The target was the tRNA threonylcarbamoyladenosine biosynthesis protein TsaE from Pirellulaceae.

Target sequence: MTTLTLSNIDLARLDKLASAIVAGFPSRAVIGLVGTLGAGKTTFTQALAAAMGIDPEDVTSPTFTLLSSYAARLPSGEIQLHHLDAYRIGDEDEFLELGVEELFEAPRSWTLIEWADRVESVLPTETLWITMEVDPAGGESPARIVTFASEDAVWRPALESLRRDAQSWGAVVR

Starting minibinder sequence: LNREEARVYLKGLLKLFRPVFRQSMKLVKDKGNKKRGLEYYKKVEKAVHYLDVEKAEETFRDYLRFVRENVLKEQ

Modelled complex:
């Protein structure tokens, strides 16, 4: 299990986090985004989209459409961003009926899944889990705790690079 | 098999397993057996991910036995 926990992530640091993710993550990724309603998942997704050259106002949670896809840009070139929302999925069987698992294997693509814990059992081993929480010690500003976790060691270099970057922003790094 | 041949083979195996899993899980009525089925799915996917040919094949066969013995017995 590879993990990284960042505390004291306010809106300005959220933008820096999104930029560092876009700069440092591989061109194929499956990302599970977990957090309660109001934890900032949509704001985080819009920050990622902006860093990838997508108008953040074009990115809304696909709760009813289930899947939205965008042409996106990484430093390594163009990729596809697939944005899924599992909130309305009844169980893992319904998720598999969508046939979206082929997206997980597509080169040069990111698949970002909101409410991914609802379908955890059918997500690939290399999934990076991003958990967002309101920081109870945050005080005046709506700060967040952002936790990155994967059981696949493939993420270790990217998370170590992100750890070093986050320290330079004044984030609290665990 | 070299790593690329194993990867191609196991990708095909997973493509075969997924429809079988989806159809057989429609027959599962018991929540305990649904959980067991999902554990098999995760094990097959993990074996494919780590290019463990023998584990992937064994787990697929074990899943089919699980379905026959624990799901279809309600026939």
């Amino acid at each position: 299990m590879t993990t990284l926990t960042l505390s004291n992530i306010d809106l300005a640091r959220l933008d820096k986090l999104a930029s560092a993710i876009v700069a440092g993550f591989p061109s194929r990724a499956v990302i599970g985004l977990v957090g309660t309603l109001g934890a900032g998942k949509t704001t985080f997704t819009q920050a990622l989209a902006a860093a990838m050259g997508i108008d953040p106002e074009d990115v809304t949670s696909p709760t009813f459409t289930l899947l939205s896809s965008y042409a996106a840009r990484l430093p390594s070139g163009e990729i596809q961003l697939h944005h899924l929302d599992a909130y309305r999925i009844g169980d893992e069987d319904e998720f598999l009926e969508l046939g979206v698992e082929e997206l997980f294997e597509a080169p040069r693509s990111w698949t970002l899944i909101e409410w991914a814990d609802r379908v955890e059992s059918v997500l690939p081993t290399e999934t990076l889990w991003i958990t967002m929480e309101v920081d109870p010690a945050g005080g005046e500003s709506p700060a967040r705790i952002v936790t990155f976790a994967s059981e696949d060691a493939v993420w270790r270099p990217a998370l170590e690079s992100l750890r070093r970057d986050a320290q330079s922003w004044g984030a609290v790094v665990r | 098999l070299n790593r690329e041949e194993a990867r191609v083979y196991l990708k095909g195996l997973l493509k075969l397993f997924r429809p079988v899993f989806r159809q057989s899980m429609k027959l599962v009525k018991d929540k305990g057996n649904k959980k067991r089925g999902l554990e098999y799915y995760k094990k097959v996917e993990k074996a494919v991910h780590y290019l463990d040919v023998e584990k992937a094949e064994e787990t697929f066969r074990d899943y089919l036995r699980f379905v026959r013995e624990n799901v279809l017995k309600e026939q």

All structures were predicted, and every binding outcome was inferred from them rather than measured.

## Design 1

Lys42Gln and His49Phe, both in binder helix 2, greatly reduced predicted binding relative to the starting design, which remained the baseline. Lys42 had hydrogen-bonded to the backbone of target Leu123, while His49 had rested against target Thr125 and Glu126 and hydrogen-bonded to Glu126 and Asp152. The variant could not be placed reliably on the target. Phenylalanine lacks histidine's hydrogen-bonding nitrogens, a plausible cause, although either mutation could have been responsible.

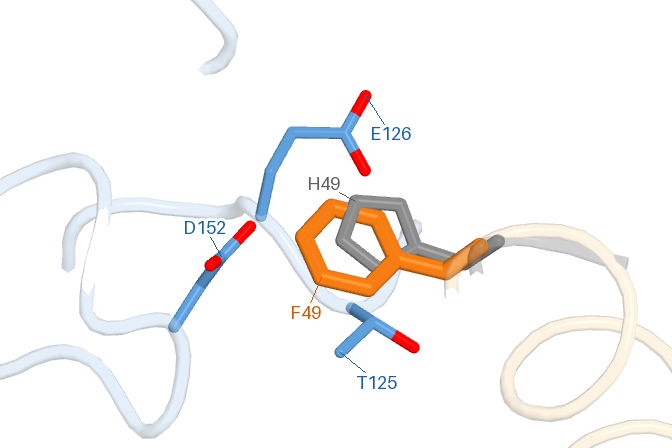
His49Phe overlaid on the earlier pose, with the old side chain in gray, the new one in orange, and target Thr125, Glu126 and Asp152 in blue. Throughout, dashed lines are the polar contacts of just the one model drawn; some don't hold up in repeat predictions, and the text doesn't count them.

## Design 2

With Arg22Trp in helix 1 and Glu45Trp in helix 2, predicted affinity fell steeply. In the baseline, Arg22 formed a salt bridge with target Glu97, and Glu45 lay against target Pro124 and Thr125, hydrogen-bonding to the threonine's backbone and side chain. No dependable binding mode emerged, perhaps because bulky, neutral indoles could not reproduce these polar interactions.

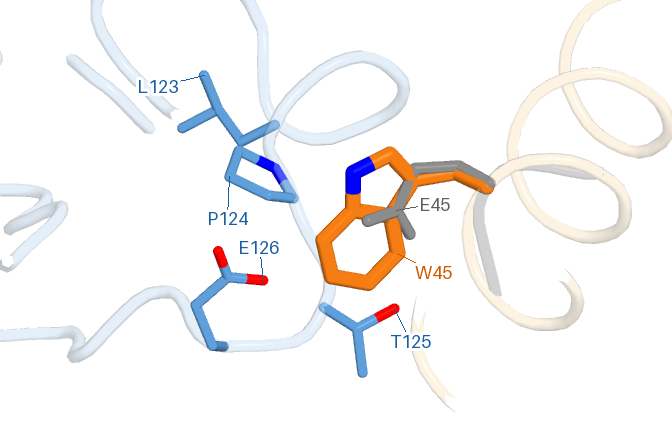
Glu45Trp superimposed on the earlier pose, beside target Leu123, Pro124, Thr125 and Glu126.

## Design 3

Ser24Ala and Met25Gln, in helix 1, improved predicted binding and were carried forward. Met25 had only grazed target Asp93, whereas glutamine packed against it and supplied a hydrogen bond. Target Glu101 also gained a salt bridge with binder Arg18, plus packing and a hydrogen bond with binder Tyr41. Position 24 had no persistent target contact before or after, making Gln25 the likelier contributor, though it was not tested alone.

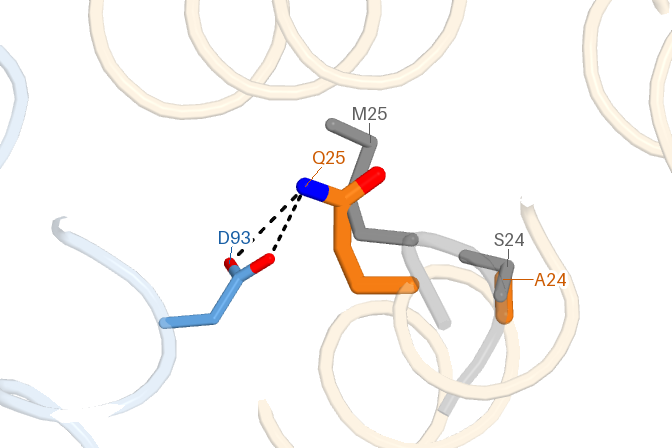
Met25Gln and Ser24Ala, shown with target Asp93.

## Design 4

The helix 2 pair Leu38Glu and Glu45Pro ranked far worse than the new baseline, with no reliable pose. Leu38 had packed against target Glu92, so glutamate there probably introduced charge repulsion. Proline could not replace the hydrogen bonds from Glu45 to target Thr125, and it may also have distorted the helix.

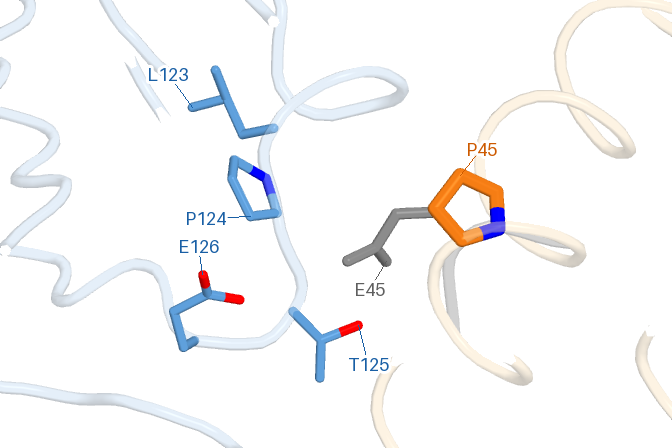
Glu45Pro placed on the earlier pose, near target Leu123, Pro124, Thr125 and Glu126.

## Design 5

Arg18Lys in helix 1 and Tyr50Thr in helix 2 made the design much less likely to bind, by the model. Arg18 had formed salt bridges with target Glu101 and Glu105, and Tyr50 had leaned on target Thr125. The variant's placement was uncertain. Lysine keeps the charge but lacks arginine's broad guanidinium group, and threonine has less reach than tyrosine, so either contact site may have suffered.

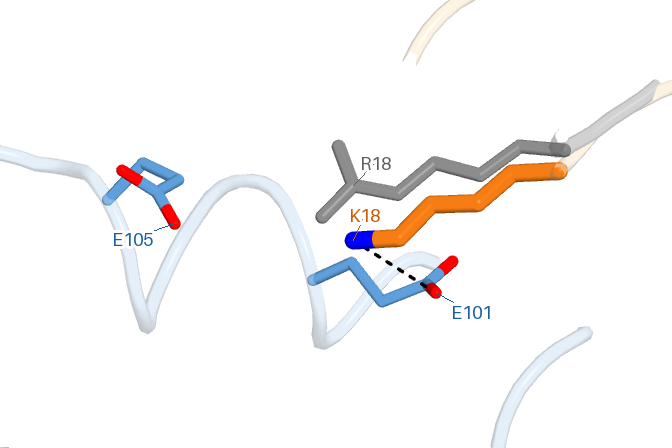
Arg18Lys with target Glu101 and Glu105.

## Design 6

Predicted affinity was lower with Arg22Tyr and Leu38Arg. Position 22 exchanged its baseline salt bridge to target Glu101 for packing against Glu97. Arg38 stayed against target Glu92 and added salt bridges to Glu92 and Asp93. However, target Glu101 also lost its salt bridge with binder Arg18 and its packing with binder Tyr41, suggesting that the new charge pairs did not offset the disruption there.

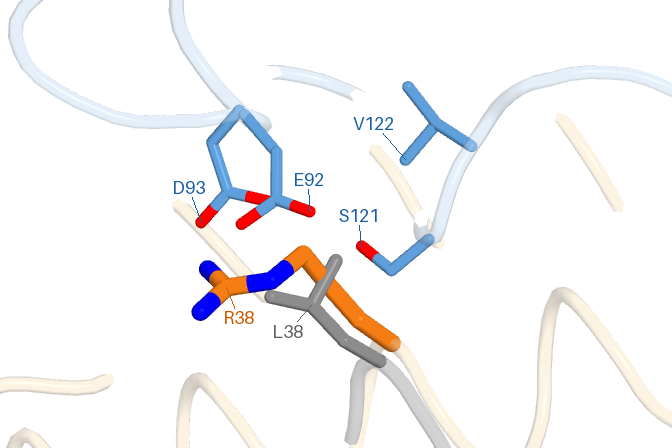
Leu38Arg among target Glu92, Asp93, Ser121 and Val122.

## Design 7

Arg18Lys combined with Glu45Asp sharply reduced predicted binding. Lys18 merely brushed target Glu101 and kept neither of arginine's salt bridges, while binder Tyr41 lost its hydrogen bond and packing with Glu101. The shorter Asp45 still hydrogen-bonded to target Thr125 but no longer packed against it or Pro124. Both mutations conserved charge, so side-chain length and shape appeared to matter.

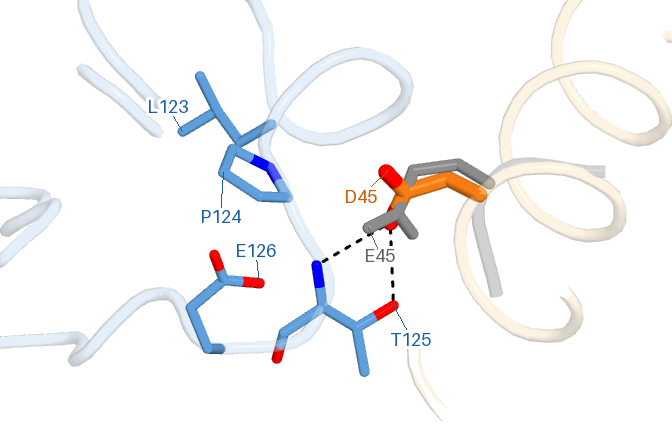
Glu45Asp beside target Leu123, Pro124, Thr125 and Glu126.

## Design 8

Leu38Lys and Lys46Arg, in helix 2, ranked worse than the baseline. Lys38 packed against target Glu92 and Ser121 and formed a salt bridge with Glu92, while Arg46 preserved the bridge to target Glu151. Binder Lys26 and Lys34 gained bridges to target Glu97 and Asp91, respectively. These gains may have been outweighed by losses: the Arg18 salt bridge and Tyr41 hydrogen bond to target Glu101, and the Gln25 hydrogen bond to target Asp93.

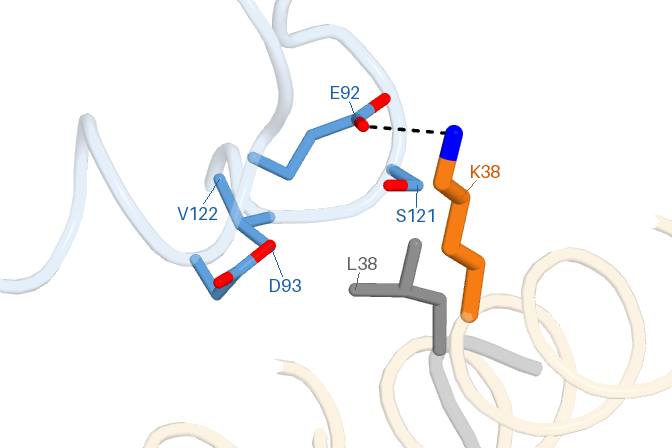
Leu38Lys with target Glu92, Asp93, Ser121 and Val122.

## Design 9

Predicted affinity dropped far below the baseline with Gln25Lys and Leu38Ile. Gln25 had hydrogen-bonded to target Asp93 and Leu38 had contacted target Glu92, but the variant yielded no trustworthy complex. Beta-branched isoleucine may have suited the helix less well. Lysine would seem compatible with Asp93, however, and the contacts did not explain so large a loss.

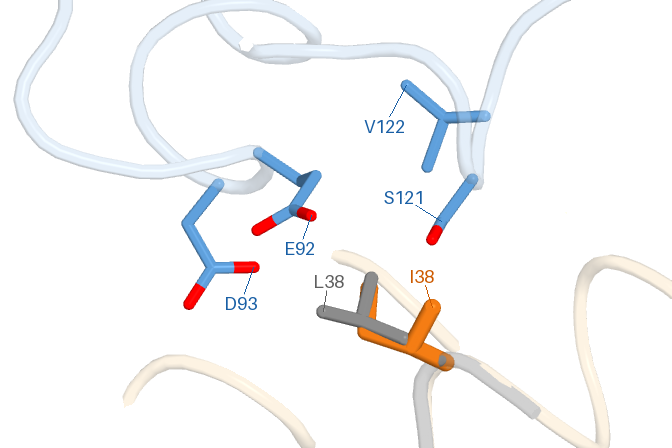
Leu38Ile near target Glu92, Asp93, Ser121 and Val122.

## Design 10

With Leu14Trp in helix 1 and Val28Ser in a loop, predicted affinity rose, and this design became the baseline. Leu14 had made no lasting target contact, whereas tryptophan, whose indole NH is a donor, hydrogen-bonded to target Glu105. Binder Arg18 also gained a salt bridge to target Glu102. Neither residue at position 28 engaged the target consistently, although an effect on the loop could not be excluded.

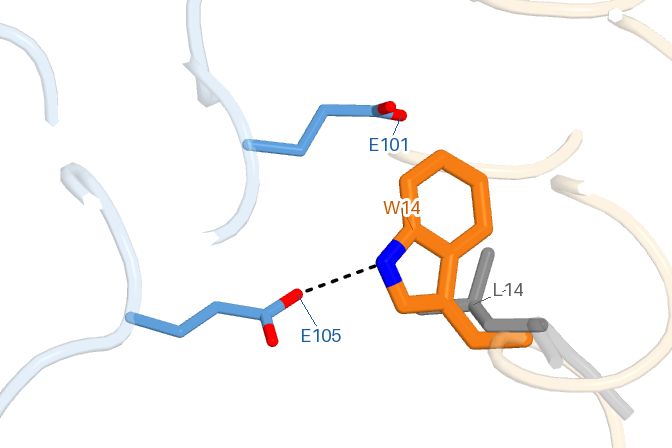
Leu14Trp alongside target Glu101 and Glu105.

## Design 11

Pro19Leu in helix 1 and Val44Met in helix 2 ranked better, and both were retained. Neither position had a stable target contact before or after. The interface did not explain the gain, since binder Trp14, Arg18 and Phe21 lost interactions with target Glu105, Glu102 and Leu96, respectively. Leucine and methionine favor helices more than proline and valine do, so the benefit may have arisen within the binder's fold.

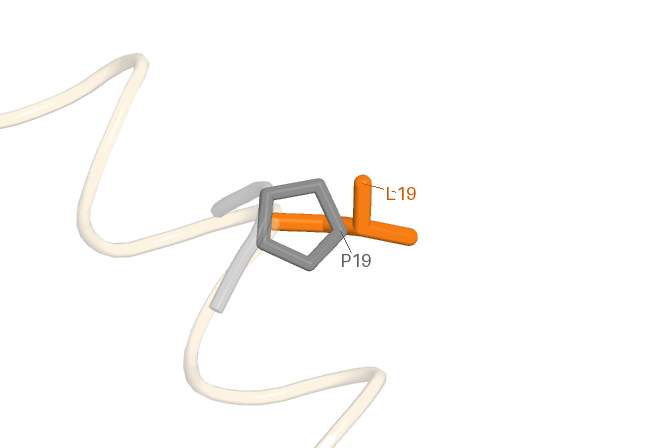
Pro19Leu, with no target residue near enough to be drawn.

## Design 12

Arg22Asp and Gln25Phe left the design far less likely to bind, by the model. In the baseline, Arg22 packed against target Leu96, hydrogen-bonded to its backbone and paired with Glu101, while Gln25 hydrogen-bonded to target Asp93. No convincing pose was found for the variant. Aspartate was probably repelled by this acidic surface, and the phenylalanine ring offered Asp93 no donor.

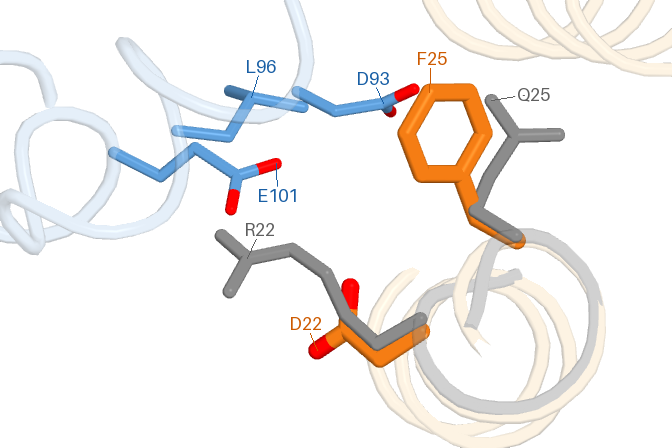
Gln25Phe and Arg22Asp overlaid on the earlier pose, with target Asp93, Leu96 and Glu101.

## Design 13

A large fall in predicted affinity followed Arg18Ala and Phe21His, both in helix 1, and the binding mode was unresolved. Phe21 had only skimmed target Asp93 and Leu96, whereas Arg18 had bridged target Glu101 and Glu105. Truncating the arginine to a neutral methyl group was therefore the more plausible cause.

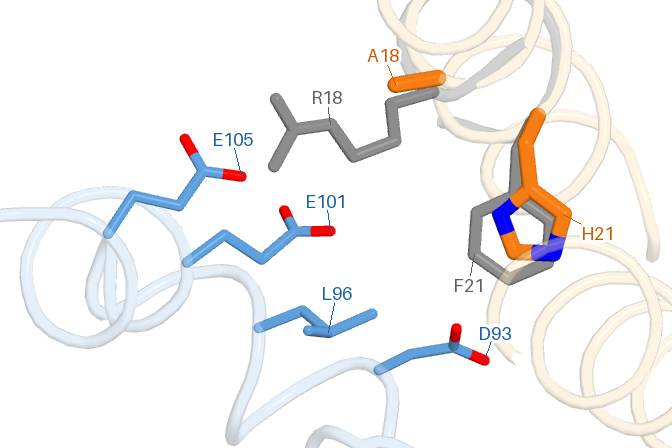
Arg18Ala and Phe21His mapped onto the earlier pose, with target Asp93, Leu96, Glu101 and Glu105.

## Design 14

Arg18Lys with Gln25Tyr reduced predicted binding. Lys18 kept the salt bridge to target Glu105 but lost contact with Glu101. Tyr25 maintained a hydrogen bond to target Asp93 and packed against both Asp93 and Leu96. Binder Phe21 and Lys42 regained contacts with target Leu96 and Leu123, respectively, but binder Arg22 and Tyr41 stopped packing against Leu96, and Tyr41 lost its hydrogen bond to Glu101. As in designs 6 to 8, poorer engagement of Glu101 accompanied the decline.

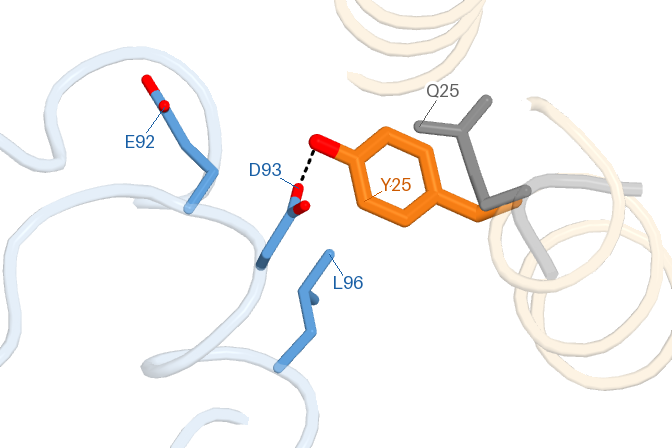
Gln25Tyr beside target Glu92, Asp93 and Leu96.

## Design 15

Predicted affinity was higher with Gln25Arg in helix 1 and Glu39Ile in helix 2, and both entered the baseline. Arg25 still packed against target Asp93, now forming a salt bridge in place of the neutral hydrogen bond. Binder Leu38 gained packing with target Ser121, and binder Lys42 hydrogen-bonded to the target's Leu123 backbone. Position 39 had no sustained contact in either form, but both mutations made the binder more positive, which may have suited the acidic site.

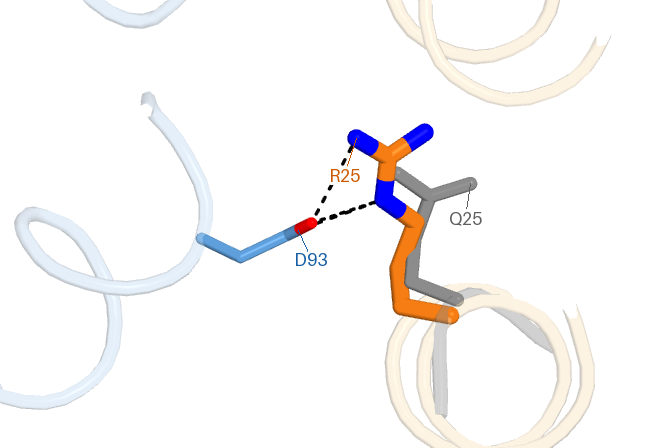
Gln25Arg with target Asp93.

## Design 16

Arg18Gln and Arg25Pro ranked far worse. Gln18 packed against and hydrogen-bonded to target Glu101 but, being neutral, lost the salt bridges to Glu101 and Glu105. Pro25 gave up the contact with target Asp93 and may have disturbed helix 1. Binder Lys42 also lost its hydrogen bond to target Leu123. A new salt bridge from binder Lys15 to Glu105 and packing of binder Lys34 against Asp93 apparently could not compensate.

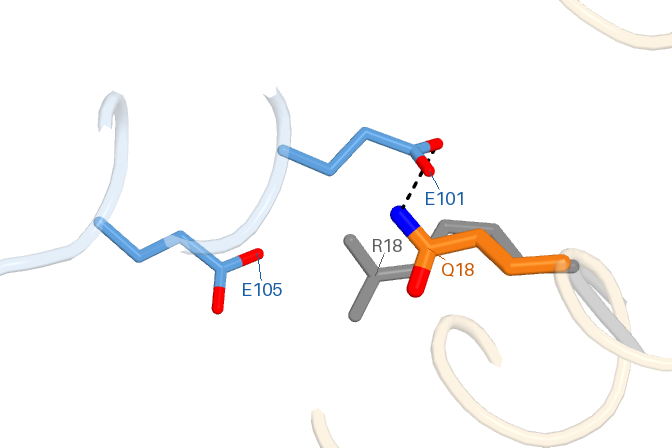
Arg18Gln near target Glu101 and Glu105.

## Design 17

Tyr41Gln and His49Asn, in helix 2, strongly reduced predicted binding. Tyr41 had packed against target Leu96, Glu101 and Val122 while hydrogen-bonding to Glu101. His49 had lain against target Thr125 and Glu126 and hydrogen-bonded to Asp152. The variant could not be positioned with confidence. Both amides can form hydrogen bonds, so the shape and packing surface of the rings may have been what was missing.

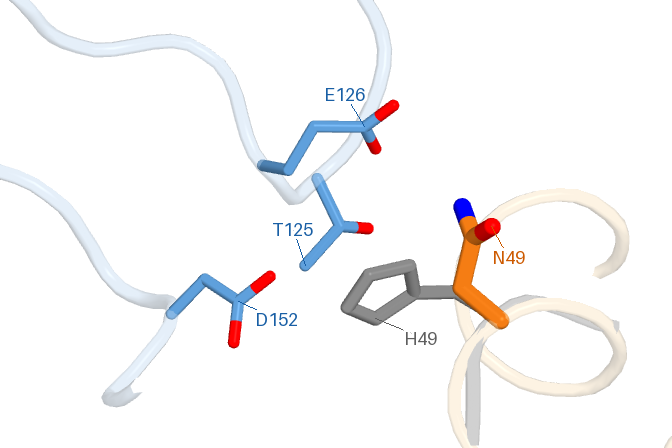
His49Asn superimposed on the earlier pose, with target Thr125, Glu126 and Asp152.

## Final design and target preferences

Design 15 was the best overall and ranked far better than the start, with a confidently predicted interface. It carried Leu14Trp, Pro19Leu, Ser24Ala, Met25Arg, Val28Ser, Glu39Ile and Val44Met.

Final sequence: LNREEARVYLKGLWKLFRLVFRQARKLSKDKGNKKRGLIYYKKMEKAVHYLDVEKAEETFRDYLRFVRENVLKEQ

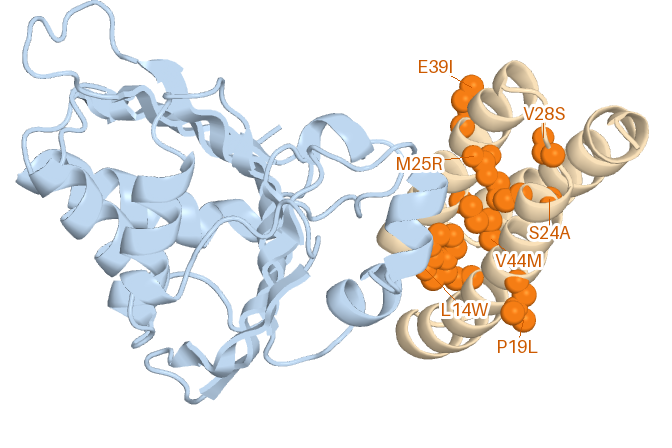
The final complex, with the target in pale blue, the binder in pale orange, and side chains that differ from the start as orange spheres.

Because mutations came in pairs, preferences at single positions remained inferences. On binder helix 1, the predictions favored cations and hydrogen-bond donors facing the target's carboxylates: Arg18 spanning Glu101 and Glu105, Arg25 (or, less well, glutamine) against Asp93, and Trp14 reaching Glu105.

On helix 2, they favored keeping the original contact residues. Leu38 packed against target Glu92 and Ser121, and aromatic Tyr41 covered target Leu96 and Val122 while hydrogen-bonding to Glu101. Glu45, His49 and Tyr50 gathered around target Thr125, with glutamate preferred despite the like charge of nearby Glu126. Lys34, Lys42 and Lys46 engaged target Asp93, the Leu123 backbone and Glu151, respectively.

The predictions disfavored designs that replaced Arg18, Leu38, Glu45 or His49, even conservatively, put acids at positions 22 or 38, introduced helical prolines, or gained salt bridges at the expense of contacts with target Glu101. They favored preserving that network, improving loosely engaged positions, and using helix-forming residues away from the interface.